# Tuning a nanobody against a YecA family protein

The target was a YecA family protein from Pseudomonadota, possibly a single domain of it: MFDDANGPKLIYSKYGGPIEEDGITVEVRIYRLETSNEWTLEVVDDTGTSTVWEGTFSSDREAFIEFKLTVEEEGMVTFLNDPLDSEVAPVVRH

The starting binder was a nanobody of 113 residues: QVQLQESGGGLVQPGGSLRLSCAASGTGALQGIAGWYRQAPGKERELVASIFRGNDTIYAESVEGRFTISRDNVKNTLYLQMNSLKPEDTAMYYCRDFSSNSWGQGTQVTVSS

The predicted pose of the binder on its target:
């Protein structure tokens, strides 16, 4: 939860949530600050590895389309952590 | 190389209907994610509707319930059925193939009383 009791709250899109494709389940997070019209797309695998798009989206629907396009082009495996990777840092997408 | 051509635009009265078509050519055209965008004068281009490989669809809130996106994979054609048209729907409408990031030239829809 990214909420700070003293800061703006996050609004989460209905298009986010757990999504399973290709036998892989990820948590799709599409959110914005309540004071902003720009949406952020983040995808988290079952080990907690986060993929975050650096840019924002003008609507939650466009963020969701970007998620689906990434899956179509690269497969759900693109979100998985390599079990041999000694460093787990967010993957940034542009 | 993917090429897209929209058709079916025109002048209609409020409450009227139009059906837009987008004919595609090129390897893989309109087989995955595809959609319709529109751009009114002085405004940024906006998503109207999109269809996914499994034929699930999403719509801009302003058109939901009035517009229906569909496609015919045999004819390689994307459609937008626009019902209950409003003056606010006046715009140039563009077809997009997301995999190739290809756009058509656009077709004008004008809703005027």
């Amino acid at each position: 939860m990214f909420d700070d009791a003293n800061g703006p709250k996050l609004i989460y899109s209905k298009y986010g949530g757990p999504i399973e494709e290709d036998g892989i389940t990820v948590e799709v997070r599409i959110y914005r600050l309540e004071t902003s019209n720009e949406w952020t797309l983040e995808v988290v695998d079952d080990t907690g590895t986060s993929t975050v798009w650096e840019g924002t989206f003008s609507s939650d629907r466009e963020a969701f389309i970007e998620f689906k396009l990434t899956v179509e082009e690269e497969g759900m495996v693109t979100f998985l952590n390599d079990p041999l990777d000694s460093e787990v840092a967010p993957v940034v997408r542009h | 190389q993917v090429q897209l051509q929209e058709s079916g635009g025109g002048l209609v009265q409020p409450g009227g209907s139009l059906r837009l078509s987008c004919a595609a050519s090129g390897t893989g055209a309109l087989q995955g994610i595809a959609g319709w965008y529109r751009q009114a004068p002085g405004k940024e281009r906006e998503l109207v509707a999109s269809i996914f490989r499994g034929n699930d669809t999403i719509y801009a809130e302003s058109v939901e319930g009035r517009f229906t996106i569909s496609r015919d994979n045999v004819k390689n054609t994307l459609y937008l059925q626009m019902n209950s048209l409003k003056p606010e729907d006046t715009a140039m409408y563009y077809c997009r193939d997301f995999s190739s990031n290809s756009w058509g030239q656009g077709t004008q829809v004008t809703v005027s009383s």

The site comprised the target's helical residues Arg61, Glu62, Phe64, Ile65, Lys68, Leu69 and Glu72, with Tyr15 in a loop. It offered a hydrophobic patch bordered by charges. Numbering runs sequentially along each chain and follows no antibody scheme. All structures and binding outcomes here were predicted by a model, and none was measured. Each mutant was compared with the working design, the best binder up to that point.

## CDR2, CDR3 and the hydrophobic patch

The first substitution was isoleucine 58 to leucine in CDR2, where the isoleucine packed against target Arg61 and Ile65. With the starting design as the baseline, it lowered predicted affinity. Leucine kept Arg61 and reached target Tyr15 and Phe64, but left Ile65. The two side chains are isomers, so shape probably made the difference.

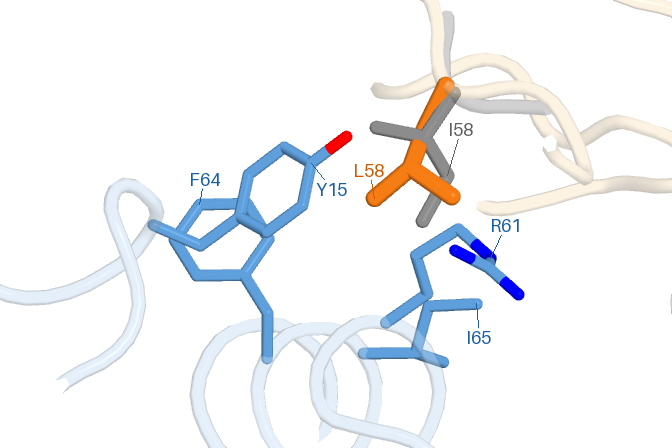
Isoleucine 58 (gray) to leucine (orange), with target Tyr15, Arg61, Phe64 and Ile65 in blue. These views use one predicted model apiece and draw its polar contacts as dashes; some don't hold up in repeat predictions, and the text doesn't count them.

In CDR3, serine 99 to arginine replaced a residue that grazed target Leu69 and Glu73. This seemed to leave predicted affinity intact, and the serine stayed. Arginine only brushed target Glu72, while binder Arg53 gained packing there and binder Leu47 and Ser50 lost contacts. A positive charge near acidic residues apparently offered little without a salt bridge.

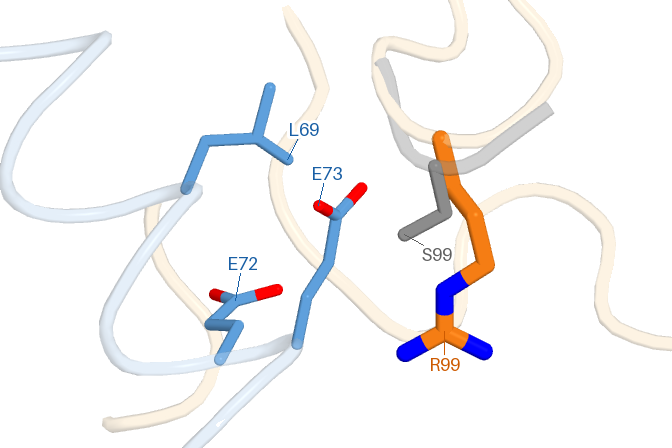
Serine 99 to arginine, with target Leu69, Glu72 and Glu73.

Binder Ser50, in CDR2, rested against target Ile65. When serine 50 to arginine was put into the binder, predicted affinity fell sharply. The mutant had no reliable binding pose, probably because a long, charged side chain could not fit against this hydrophobic surface.

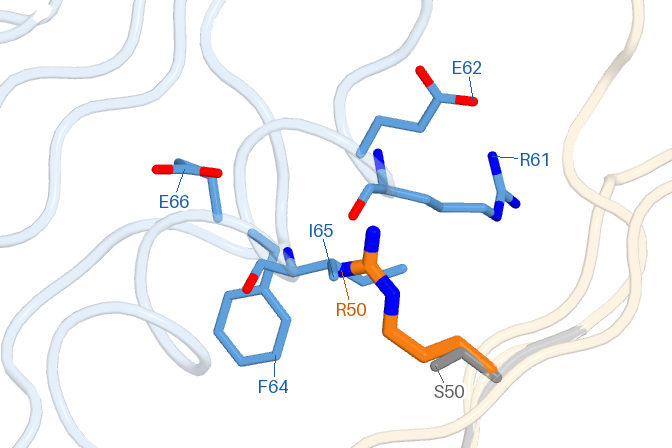
Serine 50 to arginine, with the mutant laid onto the earlier design's pose beside target Arg61, Glu62, Phe64, Ile65 and Glu66.

## CDR1, CDR2 and the charged borders

Glycine 32 to tyrosine added a ring in CDR1, where the glycine had only skimmed target Glu72. Relative to the working design, it reduced predicted affinity. Tyrosine packed on Glu72, and binder Ser99 gained a hydrogen bond to it. However, binder Arg53 lost its salt bridge to that glutamate and binder Leu47 left target Glu62, so the new contacts may have displaced more useful ones.

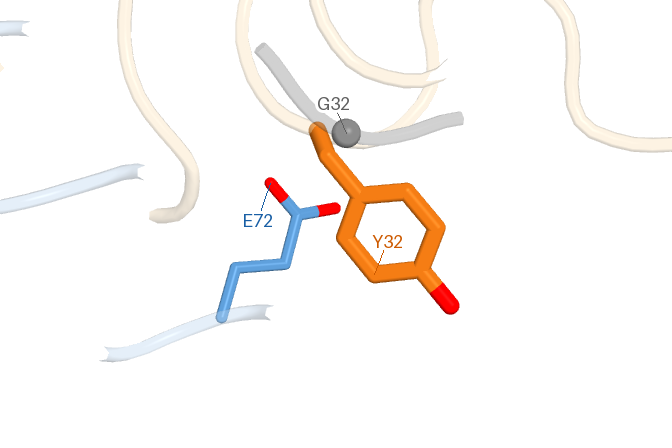
Glycine 32 to tyrosine, with target Glu72.

Nearby, leucine 30 to aspartate changed a residue with no stable target contact. It appeared to enhance modelled affinity, and this mutant became the working design. Aspartate made no stable contact either, although binder Arg53 gained packing on target Glu72. The benefit was presumably indirect, perhaps through the conformation of CDR1.

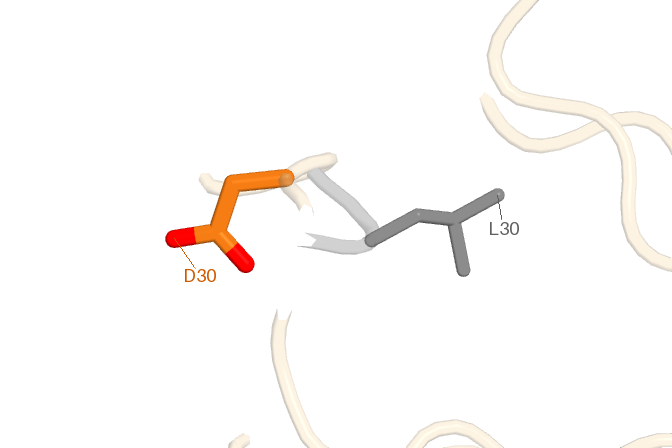
Leucine 30 to aspartate, with no target residue close enough to be drawn.

Binder Tyr59, in CDR2, lay just within reach of target Arg61. With tyrosine 59 to glutamate in the binder, predicted affinity dropped steeply. Glutamate also only grazed the arginine and formed no salt bridge. The contacts did not explain the loss, though the ring may have supported the nanobody's own structure.

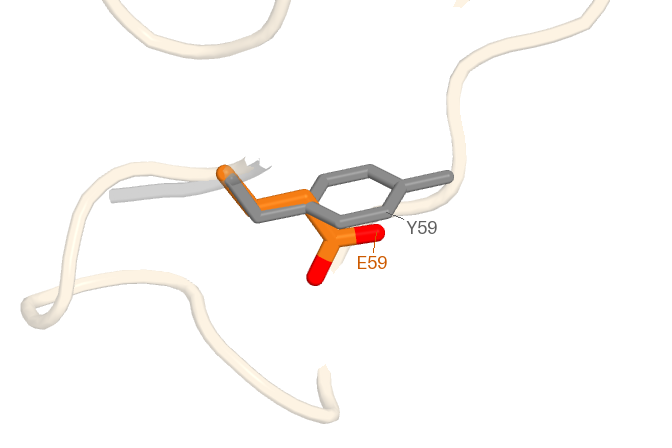
Tyrosine 59 to glutamate, with no target residue near enough to show.

Isoleucine 58 to valine shortened the side chain lying on target Arg61 and Ile65. Against the working design, it lowered computed affinity. Valine kept both contacts and added target Tyr15 and Phe64. Target Arg61 also gained a backbone hydrogen bond with binder Tyr59 and a salt bridge with binder Glu64. But framework Tyr37 lost its hydrogen bond and packing with target Glu62, suggesting an unfavorable shift of the binder. More contacts did not guarantee a better fit.

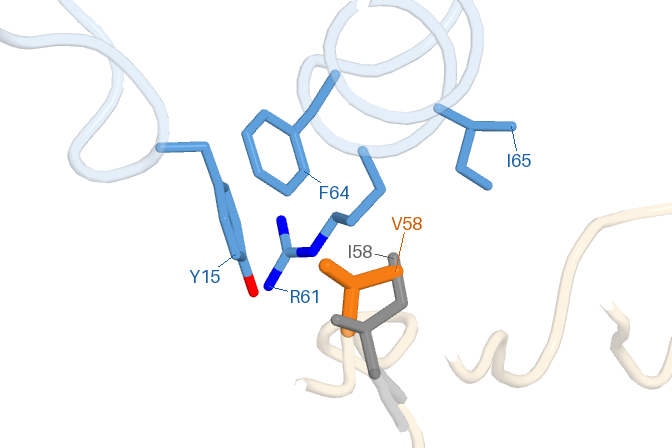
Isoleucine 58 to valine, with target Tyr15, Arg61, Phe64 and Ile65.

Glycine 32 to tyrosine was then tested alongside Asp30, with the glycine still just grazing target Glu72. It seemed to diminish predicted affinity here too. This time the ring found no steady partner. Binder Asp56, Ile58 and Tyr59 gained contacts, while binder Ile33, Leu47 and Phe52 lost packing on target Lys68, Glu62 and Phe64, respectively. Both results suggested that CDR1 needed glycine's small size or flexibility.

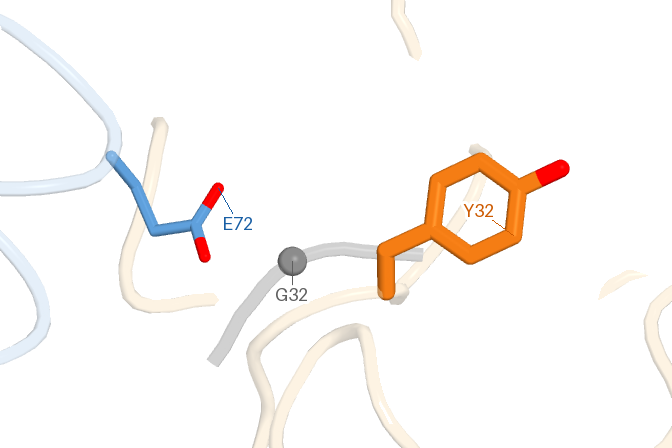
Glycine 32 to tyrosine in the Asp30 background, with target Glu72.

Binder Asp56, in CDR2, had no lasting contact with the target. When aspartate 56 to glutamate was introduced, predicted affinity rose, and the substitution joined Asp30 in the working design. Glutamate carried the same charge on a longer side chain but also lacked a steady partner, so the contacts left the gain unexplained.

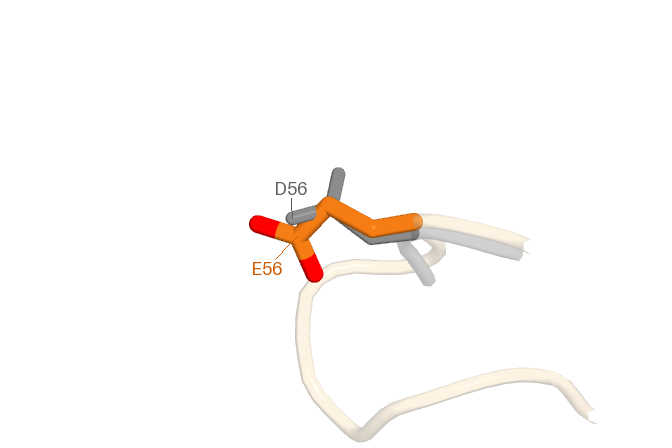
Aspartate 56 to glutamate, with no target residue close enough to be drawn.

## The target's tail and helical face

Asparagine 101 to tyrosine altered a CDR3 residue that hydrogen-bonded to the backbone of His94, at the end of the target chain. Compared with the working design, it lowered predicted affinity. Tyrosine instead packed against and hydrogen-bonded to target Arg93. The compact amide may have suited this tail better than a bulky ring.

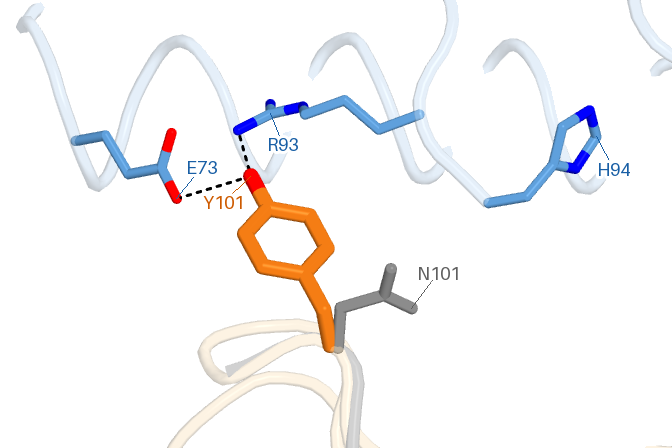
Asparagine 101 to tyrosine, with target Glu73, Arg93 and His94.

Isoleucine 58 to tyrosine placed a ring where the binder met target Arg61 and Ile65. It appeared to diminish modelled affinity greatly. Tyrosine packed on target Tyr15 and Phe64 but lost both original partners. Binder Ile33 moved from target Glu72 to Ile65, and binder Leu47 traded Ile65 for a backbone hydrogen bond with target Arg61. The ring was probably too large to let the binder sit as before.

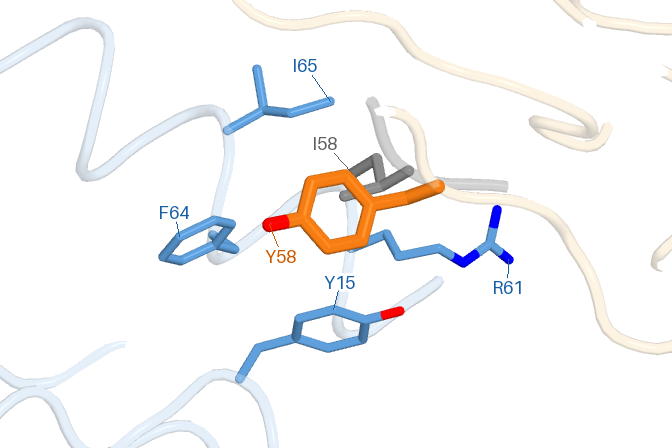
Isoleucine 58 to tyrosine, with target Tyr15, Arg61, Phe64 and Ile65.

Binder Phe98, in CDR3, covered target Ile65 and Leu69. When phenylalanine 98 to tryptophan went into the binder, predicted affinity fell. Tryptophan touched the same residues, so the contacts alone gave no explanation. Its larger ring system may have matched their surface less closely.

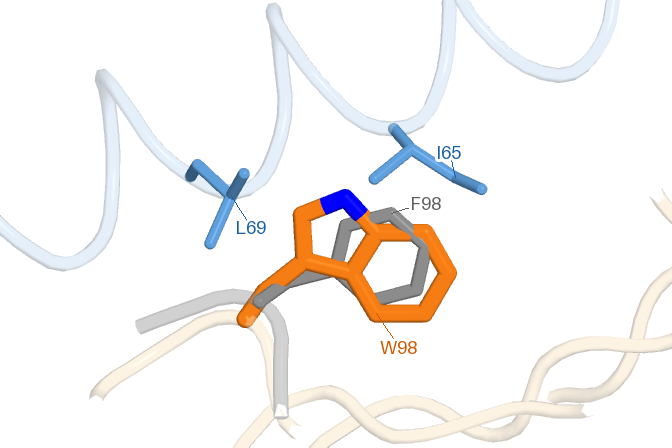
Phenylalanine 98 to tryptophan, with target Ile65 and Leu69.

Arginine 53 to histidine changed the CDR2 residue that formed a salt bridge with target Glu72. With the working design as the baseline, it weakened predicted binding. Histidine packed on the glutamate and hydrogen-bonded to it. Being shorter and mostly uncharged at neutral pH, it probably could not replace the ion pair.

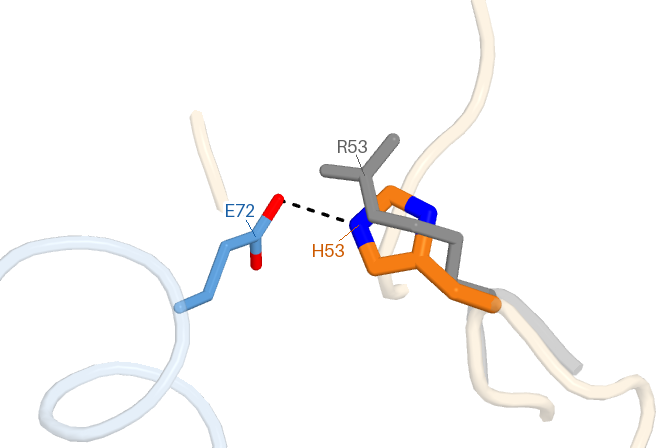
Arginine 53 to histidine, with target Glu72.

## The three loops around the helix

In CDR1, glutamine 31 to leucine replaced a residue without a steady target partner. It seemed to enhance predicted affinity and was carried forward with Asp30 and Glu56. Leucine had no steady partner either. Binder Leu47 gained a backbone hydrogen bond with target Arg61, while it and binder Ile58 both left target Ile65. A change in how the binder was seated may have contributed, but the contacts gave no clear cause.

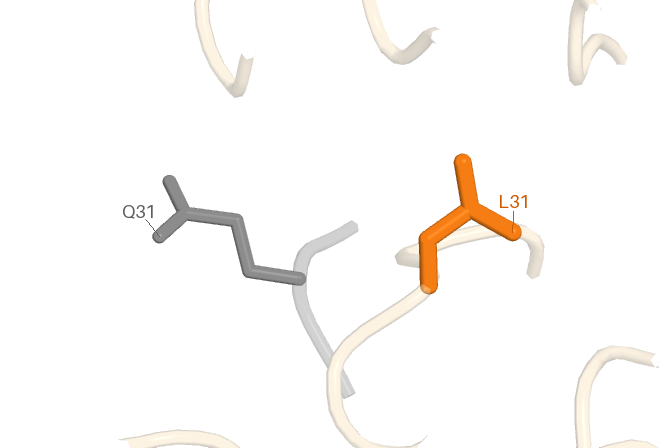
Glutamine 31 to leucine, with the old binder laid onto the new pose and no target residue near enough to show.

Binder Ile58 now packed against target Tyr15, Arg61 and Phe64. When isoleucine 58 to tryptophan was introduced, computed affinity fell sharply. No dependable pose emerged. Together with the leucine, valine and tyrosine mutants, this suggested a space that fitted isoleucine closely and tolerated large rings least.

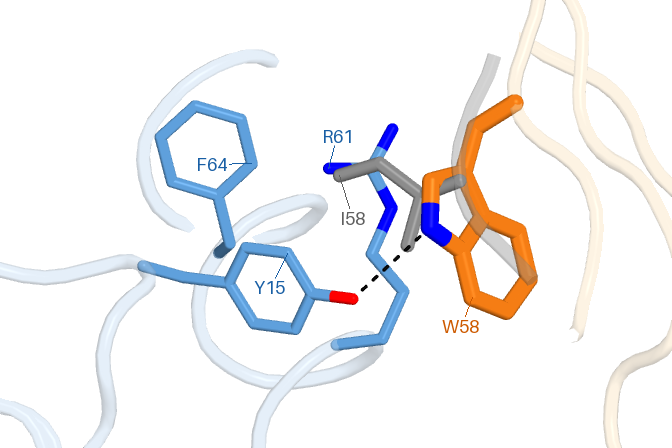
Isoleucine 58 to tryptophan, with target Tyr15, Arg61 and Phe64.

Phenylalanine 98 to leucine removed the ring spanning target Ile65 and Leu69. Relative to the working design, it greatly lowered predicted affinity. Leucine reached only Leu69. Binder Leu47 and Ile58 regained Ile65, and binder Glu56 formed a salt bridge with target Lys68, but binder Tyr37 lost target Glu62 and Leu47 lost its hydrogen bond to target Arg61. With tryptophan also disfavored, phenylalanine was probably the size that best spanned the patch.

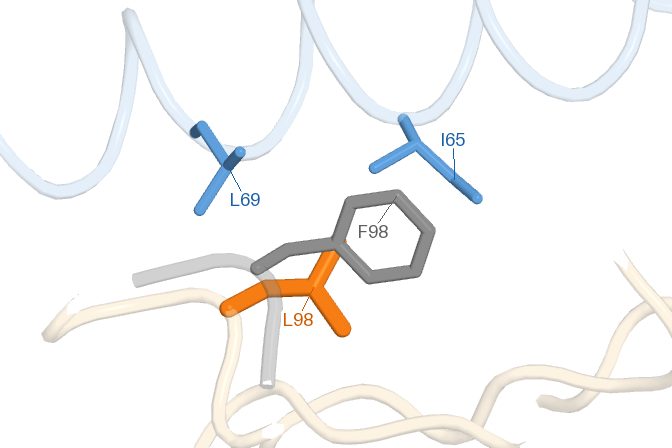
Phenylalanine 98 to leucine, with target Ile65 and Leu69.

Isoleucine 33 to lysine put a charge in CDR1, where the isoleucine packed on target Lys68 and Leu69. It seemed to diminish predicted affinity severely. The model could not place this mutant with confidence. Lysine probably gave up hydrophobic packing while bringing its positive charge close to that of target Lys68.

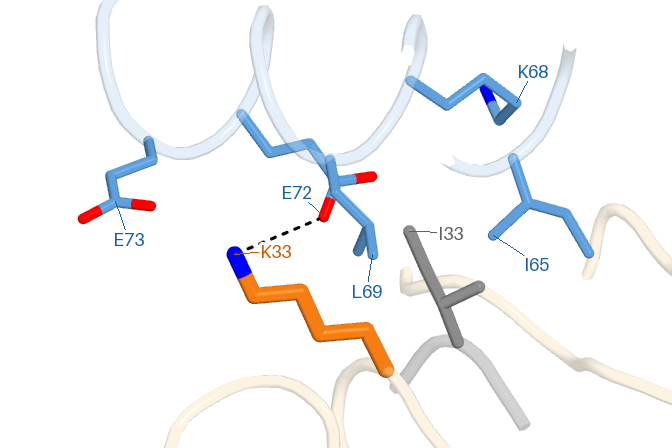
Isoleucine 33 to lysine, with target Ile65, Lys68, Leu69, Glu72 and Glu73.

## What the target favors

The best design combined leucine 30 to aspartate, glutamine 31 to leucine and aspartate 56 to glutamate. It was predicted to bind far better than the starting nanobody, with a confidently modelled interface.

Its sequence was: QVQLQESGGGLVQPGGSLRLSCAASGTGADLGIAGWYRQAPGKERELVASIFRGNETIYAESVEGRFTISRDNVKNTLYLQMNSLKPEDTAMYYCRDFSSNSWGQGTQVTVSS

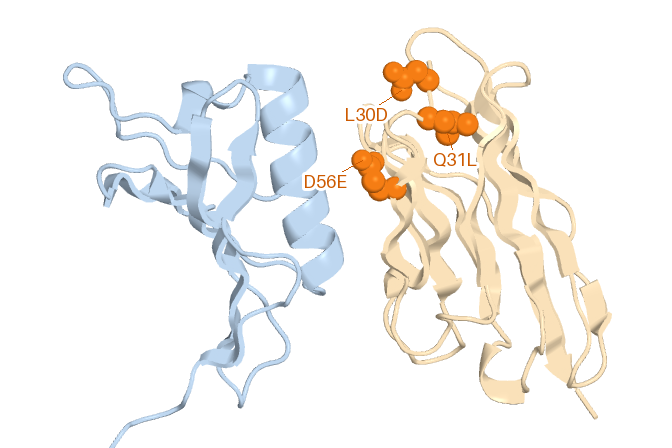
The final complex, with the target in pale blue, the binder in pale orange and the side chains that differ from the start as orange spheres.

The predictions favored closely fitted hydrophobic side chains on the target's helix: binder Ile33 on Lys68 and Leu69, binder Phe98 on Ile65 and Leu69, and binder Ile58 on Tyr15, Arg61 and Phe64. At the border, they favored a positive arginine at binder position 53, paired with target Glu72. Three residues that were never varied completed the interface. Binder Phe52 packed on target Phe64, Ile65 and Lys68, binder Tyr37 hydrogen-bonded to target Glu62, and binder Leu47 packed on target Arg61 and Glu62, with a backbone hydrogen bond to the arginine.

The predictions disfavored long, positive side chains at binder positions 33 and 50, tyrosine at 32 or 101, glutamate at 59, and every change of size or shape tried at 58 and 98. All the predicted gains came from loop positions without steady target contact. For this target, the model favored keeping the contact residues and varying the loop residues around them.